# Fitting a minibinder to the strands and loops of an archaeal cupin

Let's begin with the surface that the binder covers. It is a patch of strands bordered by loops, where lysines and glutamates lie among tyrosine rings and a tryptophan. It belongs to our target, a cupin domain-containing protein from a Candidatus Woesearchaeota archaeon.

Here is the target sequence: MKKLSLSELNFEERYTYVKNIPFDEKDLNCKGSKFQIVKFKPQTNIKPHYHKKTNEIFYILKGNGAIILNNIKFRCKPDDFFLCEPNDVHEFVNDTNEEFVILIFKTNEEEGDMYWV

And here is our starting design, a helical minibinder of 74 residues: QPARRLTRNELAELVLEYFRREGITDSFDSDDIADIVQVLEEAQEYAAEQGEPPLTVDEIRELIRQMVARLRKQ

The two are predicted to dock like this:
Amino acid sequence: MKKLSLSELNFEERYTYVKNIPFDEKDLNCKGSKFQIVKFKPQTNIKPHYHKKTNEIFYILKGNGAIILNNIKFRCKPDDFFLCEPNDVHEFVNDTNEEFVILIFKTNEEEGDMYWV
Amino acid sequence: QPARRLTRNELAELVLEYFRREGITDSFDSDDIADIVQVLEEAQEYAAEQGEPPLTVDEIRELIRQMVARLRKQ
């Protein structure tokens, strides 16, 4: 049994975002699964891409950034959530001056399962 | 081969190649590949805007090494 709060997490720096993976595939006992928190920095984006096998759940924890799924733009708010299936083209946009915080849960992830349009 | 601007998918292949060679695919995942590819694409755009020749594959590999080294130092 493990219990964590967001305030306990130490985020690792990346170029566009900071992230922490509270529970990985070893914790979940399921290969290709992870439970991660991503904070997109103000005025950043991830360009459109898709996966051939990976499923993702995006749960919005904080902020009002946008997610574009299959060319449909969704302006997000806290407690919005999305299922992103294989071949769904998705893009993250934080066009605000505040952080955009997303819980990203993945299943069936394989190494190199990332393709751009 | 003559130097040319690489696609995002070609850049991603080079990043993944580097992760595998260095044995760091447990530390860096596909989201981190996406993050790095975007910076590399911006570097390609910058070179073109300055009227410079396209970055060679070897120059891109060196940028990947430097970018990953920076992330690993945190």
């Amino acid at each position: 049994m493990k219990k964590l709060s967001l305030s306990e997490l130490n985020f690792e720096e990346r170029y566009t975002y900071v992230k922490n993976i509270p529970f990985d595939e070893k914790d979940l006992n399921c290969k290709g699964s992870k439970f991660q928190i991503v904070k997109f920095k103000p005025q950043t984006n991830i360009k459109p891409h898709y996966h051939k096998k990976t499923n993702e759940i995006f749960y919005i924890l904080k902020g009002n950034g946008a997610i574009i799924l299959n060319n449909i733009k969704f302006r997000c708010k806290p407690d919005d959530f999305f299922l992103c299936e294989p071949n769904d083209v998705h893009e993250f946009v934080n066009d605000t001056n505040e952080e955009f915080v997303i819980l990203i849960f993945k299943t069936n992830e394989e190494e190199g399962d990332m393709y751009w349009v | 081969q003559p130097a040319r601007r690489l696609t995002r998918n070609e850049l991603a292949e080079l990043v993944l190649e580097y992760f595998r060679r260095e044995g760091i695919t447990d530390s860096f995942d596909s989201d981190d590949i996406a993050d790095i590819v975007q910076v590399l694409e911006e570097a390609q755009e910058y070179a073109a805007e300055q009227g410079e020749p396209p970055l060679t594959v070897d120059e891109i590999r060196e940028l990947i090494r430097q970018m990953v080294a920076r992330l690993r130092k945190q």

The binder's second helix supplies much of the interface, with aspartates facing target Arg14 through Tyr17 and nearby lysines. Its first helix reaches target Lys47, Glu111 and Trp116, while its third rests against target Tyr15.

Each design is made from the best so far, which I call the current lead, and compared with it. Every structure, gain, loss and tie I describe is computed rather than measured.

## 1. L16I

We start with L16I: probably a neutral change in predicted binding. In the binder's first helix, Leu16 rests against target Glu111, whereas isoleucine meets the neighboring Gly112. One hydrophobic side chain apparently serves as well as the other along this loop. The starting design remains the current lead.

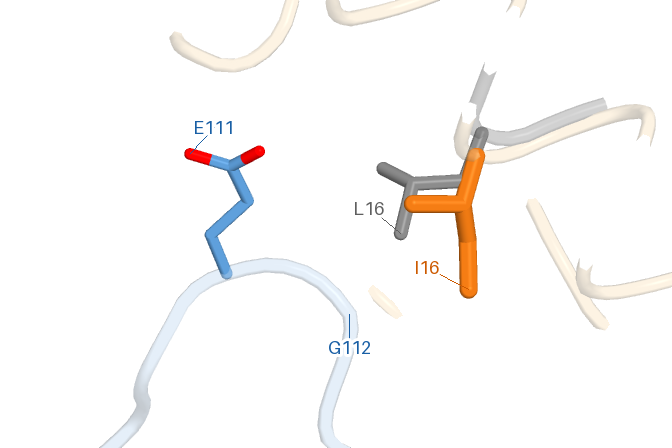
Here is L16I near target Glu111 and Gly112, with the old side chain in gray, the new one in orange and the target's residues in blue. Here and below, any dashes link polar atoms that lie close in one sampled model; the text counts only contacts that most of the models share.

## 2. D31E/Q38R

With D31E/Q38R, affinity for the target is expected to fall sharply. Both sites lie in the binder's second helix. Glu31 keeps the salt bridge to target Lys106, but loses the hydrogen bond to target Gln36 and approaches the target's acidic Glu56 and Glu109. Binder Arg38 bonds to target Asn45 but gives up glutamine's contacts with Ile46 and Lys47. Repulsion and lost packing are both plausible causes, and we can't separate them. Neither substitution is kept.

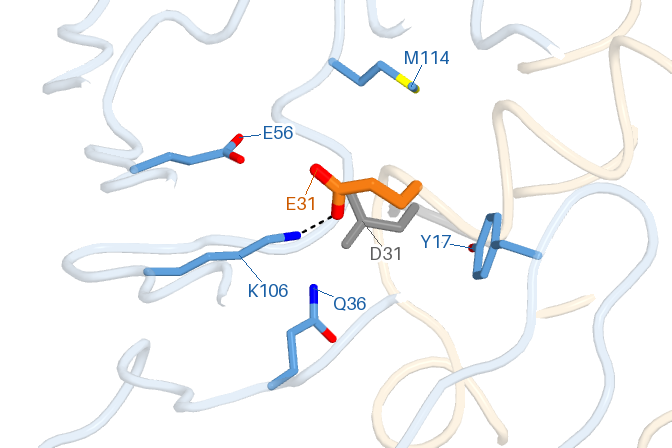
This is D31E among target Tyr17, Gln36, Glu56, Lys106 and Met114.

## 3. D35I

For the D35I variant, the modelled interface binds far worse. Asp35, in the binder's second helix, hydrogen-bonds to the backbone of target Tyr15 and Thr16, and to the Thr16 side chain. Isoleucine touches target Thr16 and Tyr17 but cannot make those bonds, which likely leaves the loop's polar groups without a partner. We keep the aspartate.

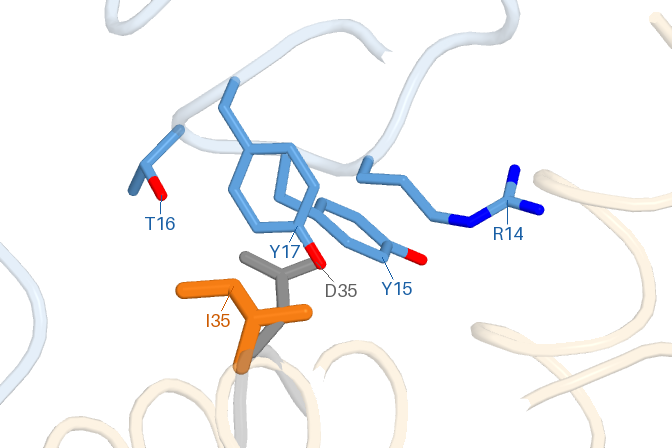
D35I appears beside target Arg14, Tyr15, Thr16 and Tyr17.

## 4. D31T

Now D31T: by prediction, about as good a binder as the current lead. Binder Thr31 keeps its backbone bond to target Tyr17 and leans against that residue. It loses the bond to target Gln36, and a hydrogen bond replaces the salt bridge to target Lys106. Meanwhile, binder Asp29 picks up both partners, which may compensate. The current lead stands.

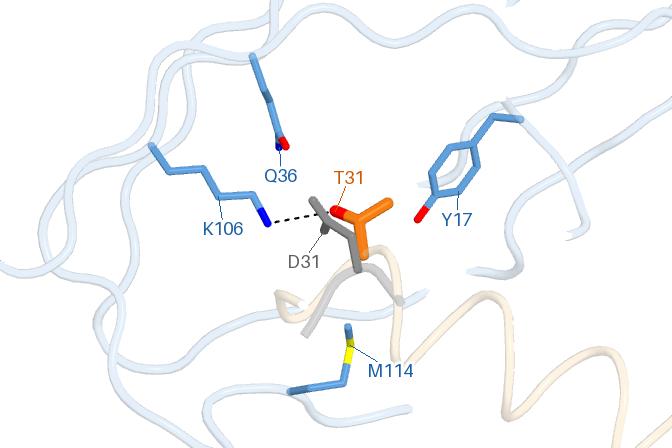
We see D31T with target Tyr17, Gln36, Lys106 and Met114.

## 5. L71D

If we make L71D, predicted affinity decreases. Leu71, in the binder's third helix, lies against target Arg14 and Tyr15. Aspartate touches the same residues, but a small, charged group is presumably a poor replacement for leucine beside an aromatic ring. Farther off, binder Asn9 lets go of target Trp116. Leucine stays.

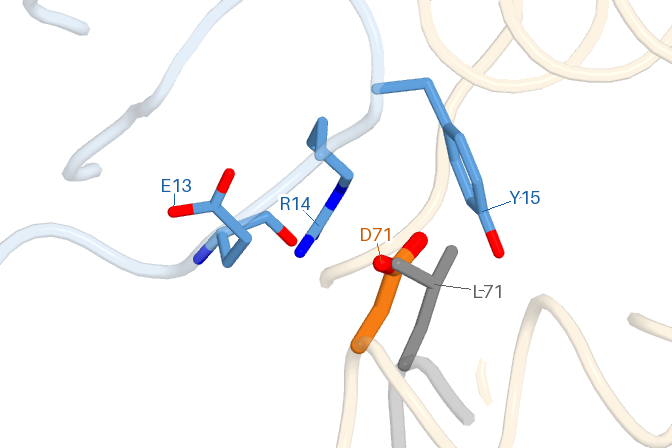
L71D is shown with target Glu13, Arg14 and Tyr15.

## 6. D32I/V39F

The D32I/V39F variant is computed to bind much more weakly. In the second helix, binder Asp32 forms salt bridges with target Arg14 and Lys19 and hydrogen-bonds to Tyr17. Isoleucine retains only the packing against Arg14. Binder Phe39 meets target Tyr15, as valine does. The lost polar network is the likelier cause, although the bulkier ring could contribute. We discard both substitutions.

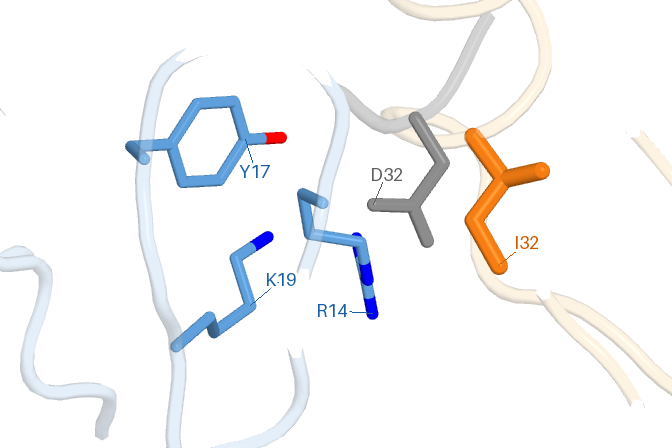
This view shows D32I with target Arg14, Tyr17 and Lys19.

## 7. D35L

Take D35L: a far worse binder, according to the prediction. No reliable placement on the target emerges, so I can't describe the leucine's contacts. Like isoleucine, though, it lacks the carboxylate with which binder Asp35 holds target Tyr15 and Thr16. Together, these designs suggest that this site needs hydrogen-bond acceptors. The current lead is unchanged.

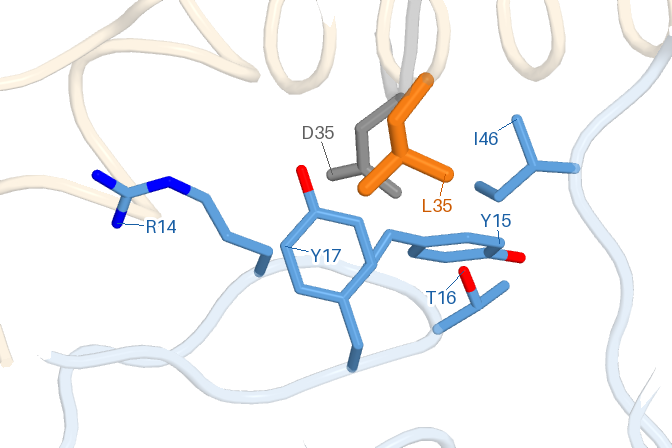
D35L is drawn with target Arg14, Tyr15, Thr16, Tyr17 and Ile46.

## 8. M67A

With M67A, computed affinity stays about where it is. In the binder's third helix, both Met67 and its alanine replacement touch target Tyr15 and hydrogen-bond to it through their own backbone. That bond needs no long side chain, which may be why trimming is tolerated. With nothing gained, we keep methionine.

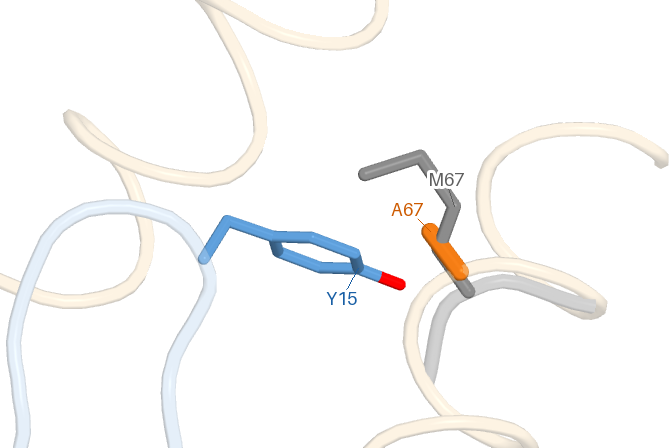
Here is M67A next to target Tyr15.

## 9. A34K/V37I

For A34K/V37I, the interface is predicted to be far weaker. In the current lead's second helix, Ala34 sits against target Met114 and Trp116, and binder Val37 shares that tryptophan. The variant's position is too uncertain to assign contacts. A long, charged lysine may not fit this hydrophobic spot, but isoleucine adds bulk too, so I can't blame either alone. Neither goes forward.

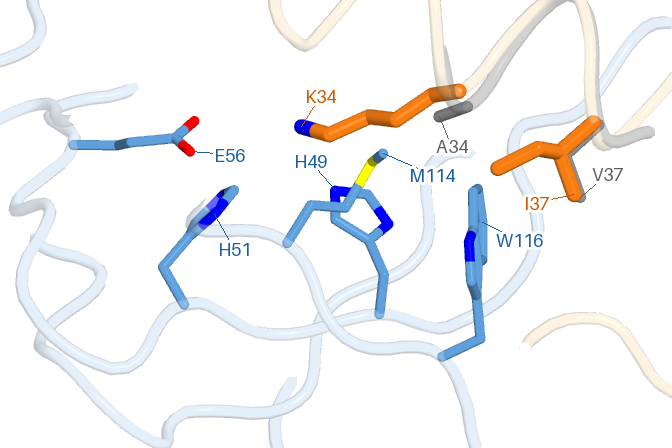
A34K/V37I appears with target His49, His51, Glu56, Met114 and Trp116.

## 10. M67F/L71T

Consider M67F/L71T: probably a worse binder, in the model. In the third helix, binder Phe67 touches target Arg14 and Tyr15 but loses its backbone bond to the tyrosine. Binder Thr71 meets target Glu13 in place of leucine's partners, Arg14 and Tyr15. The helix seems to sit less well on this loop, though either substitution could be responsible. We set both aside.

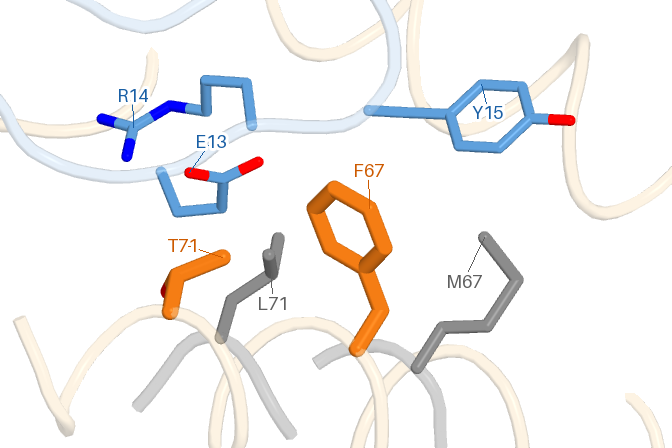
We see M67F/L71T beside target Glu13, Arg14 and Tyr15.

## 11. L71K

In the case of L71K, expected affinity drops steeply. Binder Lys71 preserves leucine's contacts and even adds hydrogen bonds to the backbone of target Glu13 and Arg14, so the local contacts don't explain the loss. Perhaps a positive charge is costly beside that arginine, or contacts lost elsewhere matter, such as binder Gln38 against target Ile46. Leucine again stays.

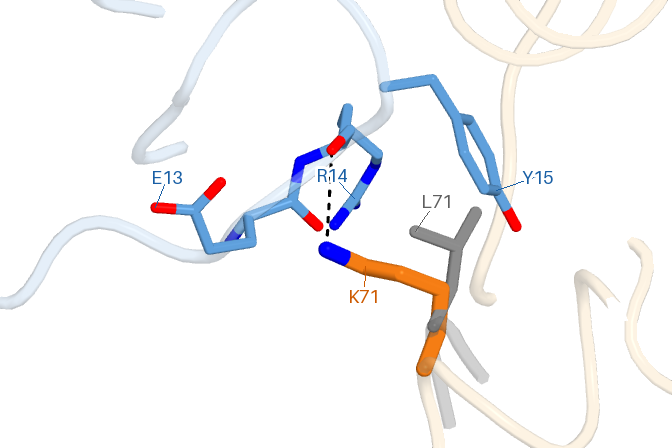
This is L71K with target Glu13, Arg14 and Tyr15.

## 12. R20E

The R20E variant is modelled to bind much as the current lead does. In the first helix, binder Arg20 forms a salt bridge with target Glu111, and glutamate turns that into a meeting of like charges. The bridge may be worth little, or a new one between binder Glu41 and target Lys47 may offset its loss. We retain arginine.

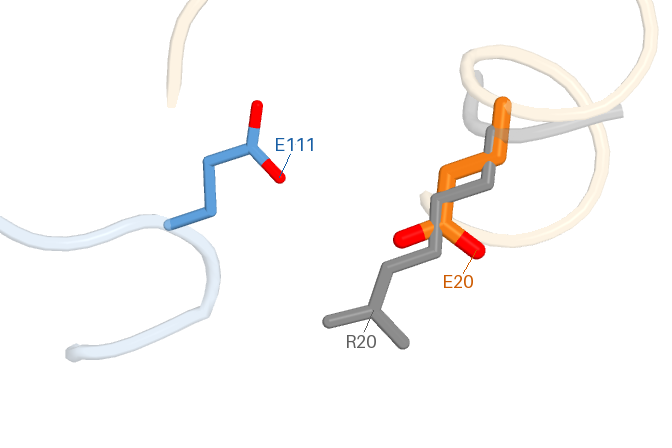
R20E is shown near target Glu111.

## 13. F28V/Q38R

Here comes F28V/Q38R: predicted to be a much poorer binder. In the current lead, the loop residue Phe28 lies against target Arg14, while binder Gln38 engages target Asn45 through Lys47. The variant has no trustworthy docked arrangement to compare. Q38R has now featured in two large predicted losses, but always with another substitution, so its own effect is unresolved. The current lead holds.

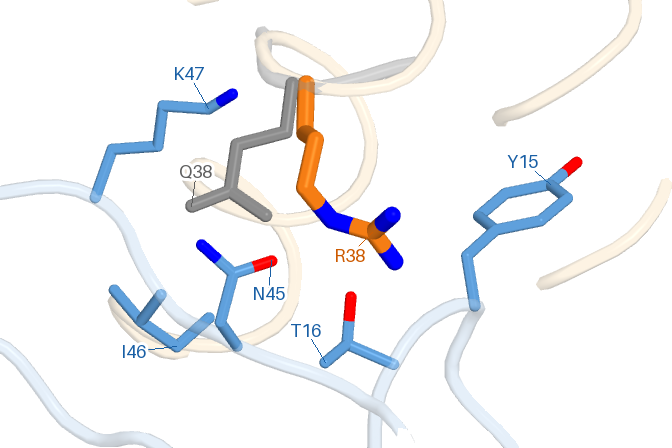
Q38R is shown with target Tyr15, Thr16, Asn45, Ile46 and Lys47, with the variant laid onto the earlier design's pose.

## 14. A12G/S27L

With A12G/S27L, affinity for the target is predicted to increase. Binder position 12, in the first helix, only grazes target Trp116 before and after. The same goes for binder position 27, in a loop, and target Arg14. The contacts therefore don't explain the gain, and neither substitution can claim it alone. We carry both forward in the new current lead.

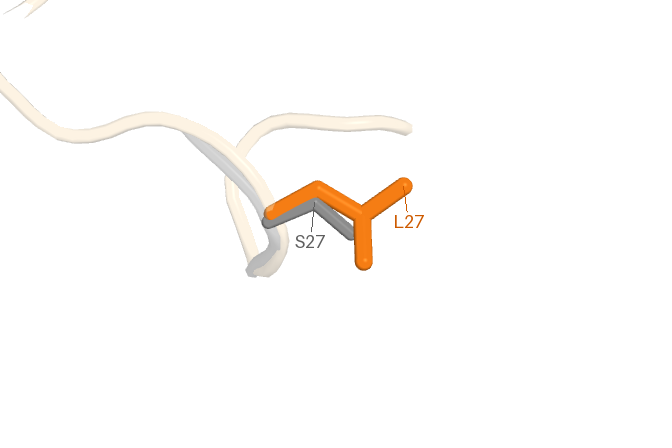
Here is S27L, with no target residue close enough to be drawn.

## 15. R8M

For the R8M variant, the computed interface binds better. Arg8, in the binder's first helix, rests against target Lys47 and Trp116, bringing its positive charge close to the lysine's. Methionine keeps both contacts without the charge, so it likely relieves repulsion while suiting the tryptophan ring. Target Lys47 also gains packing from binder Glu41 and a salt bridge with binder Glu45. R8M joins the current lead.

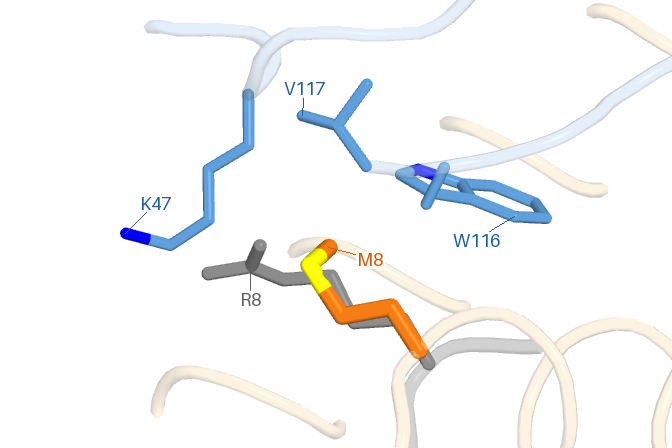
R8M appears with target Lys47, Trp116 and Val117.

## 16. Q38T/Q50A

Now Q38T/Q50A: probably neutral for modelled binding. In the second helix, binder Thr38 still touches target Lys47 and bonds to its backbone, but no longer reaches target Thr16, Asn45 or Ile46. Binder position 50 makes no lasting contact as either residue. This suggests that some of glutamine's reach is dispensable when the hold on Lys47 survives. We adopt neither substitution.

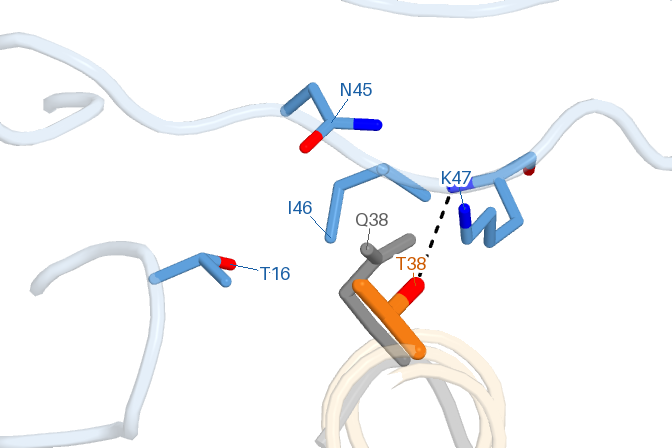
We see Q38T with target Thr16, Asn45, Ile46 and Lys47.

## 17. M8Q/V37I

If we make M8Q/V37I, affinity is expected to decrease. Binder Gln8 still meets target Lys47 and Trp116, and binder Ile37 still meets that tryptophan. However, binder Gln38 loses its contact with target Ile46 and its bond to the Lys47 backbone. Polar glutamine may suit the ring less well than methionine, or isoleucine may nudge the second helix. Both substitutions are dropped.

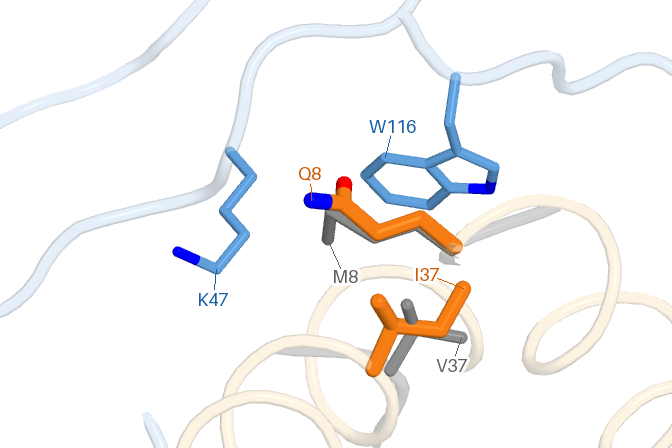
M8Q/V37I is shown beside target Lys47 and Trp116.

## What this target wants from a binder

The best design overall carries R8M/A12G/S27L. It is predicted to bind far better than the starting design, and its interface is modelled with confidence.

Here is its sequence: QPARRLTMNELGELVLEYFRREGITDLFDSDDIADIVQVLEEAQEYAAEQGEPPLTVDEIRELIRQMVARLRKQ

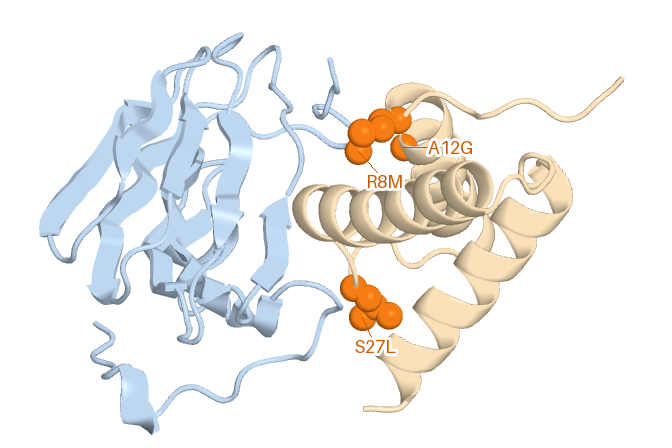
The whole final complex has the target in pale blue and the binder in pale orange, with the side chains that differ from the start as orange spheres.

At the center, the predictions favor an acidic second helix. Binder Asp35, bonded to target Tyr15 and Thr16, has the clearest support, since both hydrophobic replacements cost heavily. Binder Asp32, paired with target Arg14 and Lys19, also looks worth preserving, though its evidence comes from a double substitution. Binder position 31 tolerates either aspartate or threonine near target Lys106.

On the flanks, the predictions favor uncharged, hydrophobic side chains: binder Leu71 against target Arg14 and Tyr15, and binder Met8 against target Lys47 and Trp116. They also favor binder Gly12 and Leu27 as a pair, for reasons the contacts leave open. There is some freedom at binder positions 16 and 20, and room to shorten Met67 or Gln38.

Above all, the predictions argue against a hydrophobic residue at binder position 35, either charge at 71, and arginine at 8. More tentatively, because these substitutions come only in pairs, they favor keeping the binder's small Ala34 and Val37 against target Met114 and Trp116, and avoiding glutamate at binder position 31 and arginine at 38.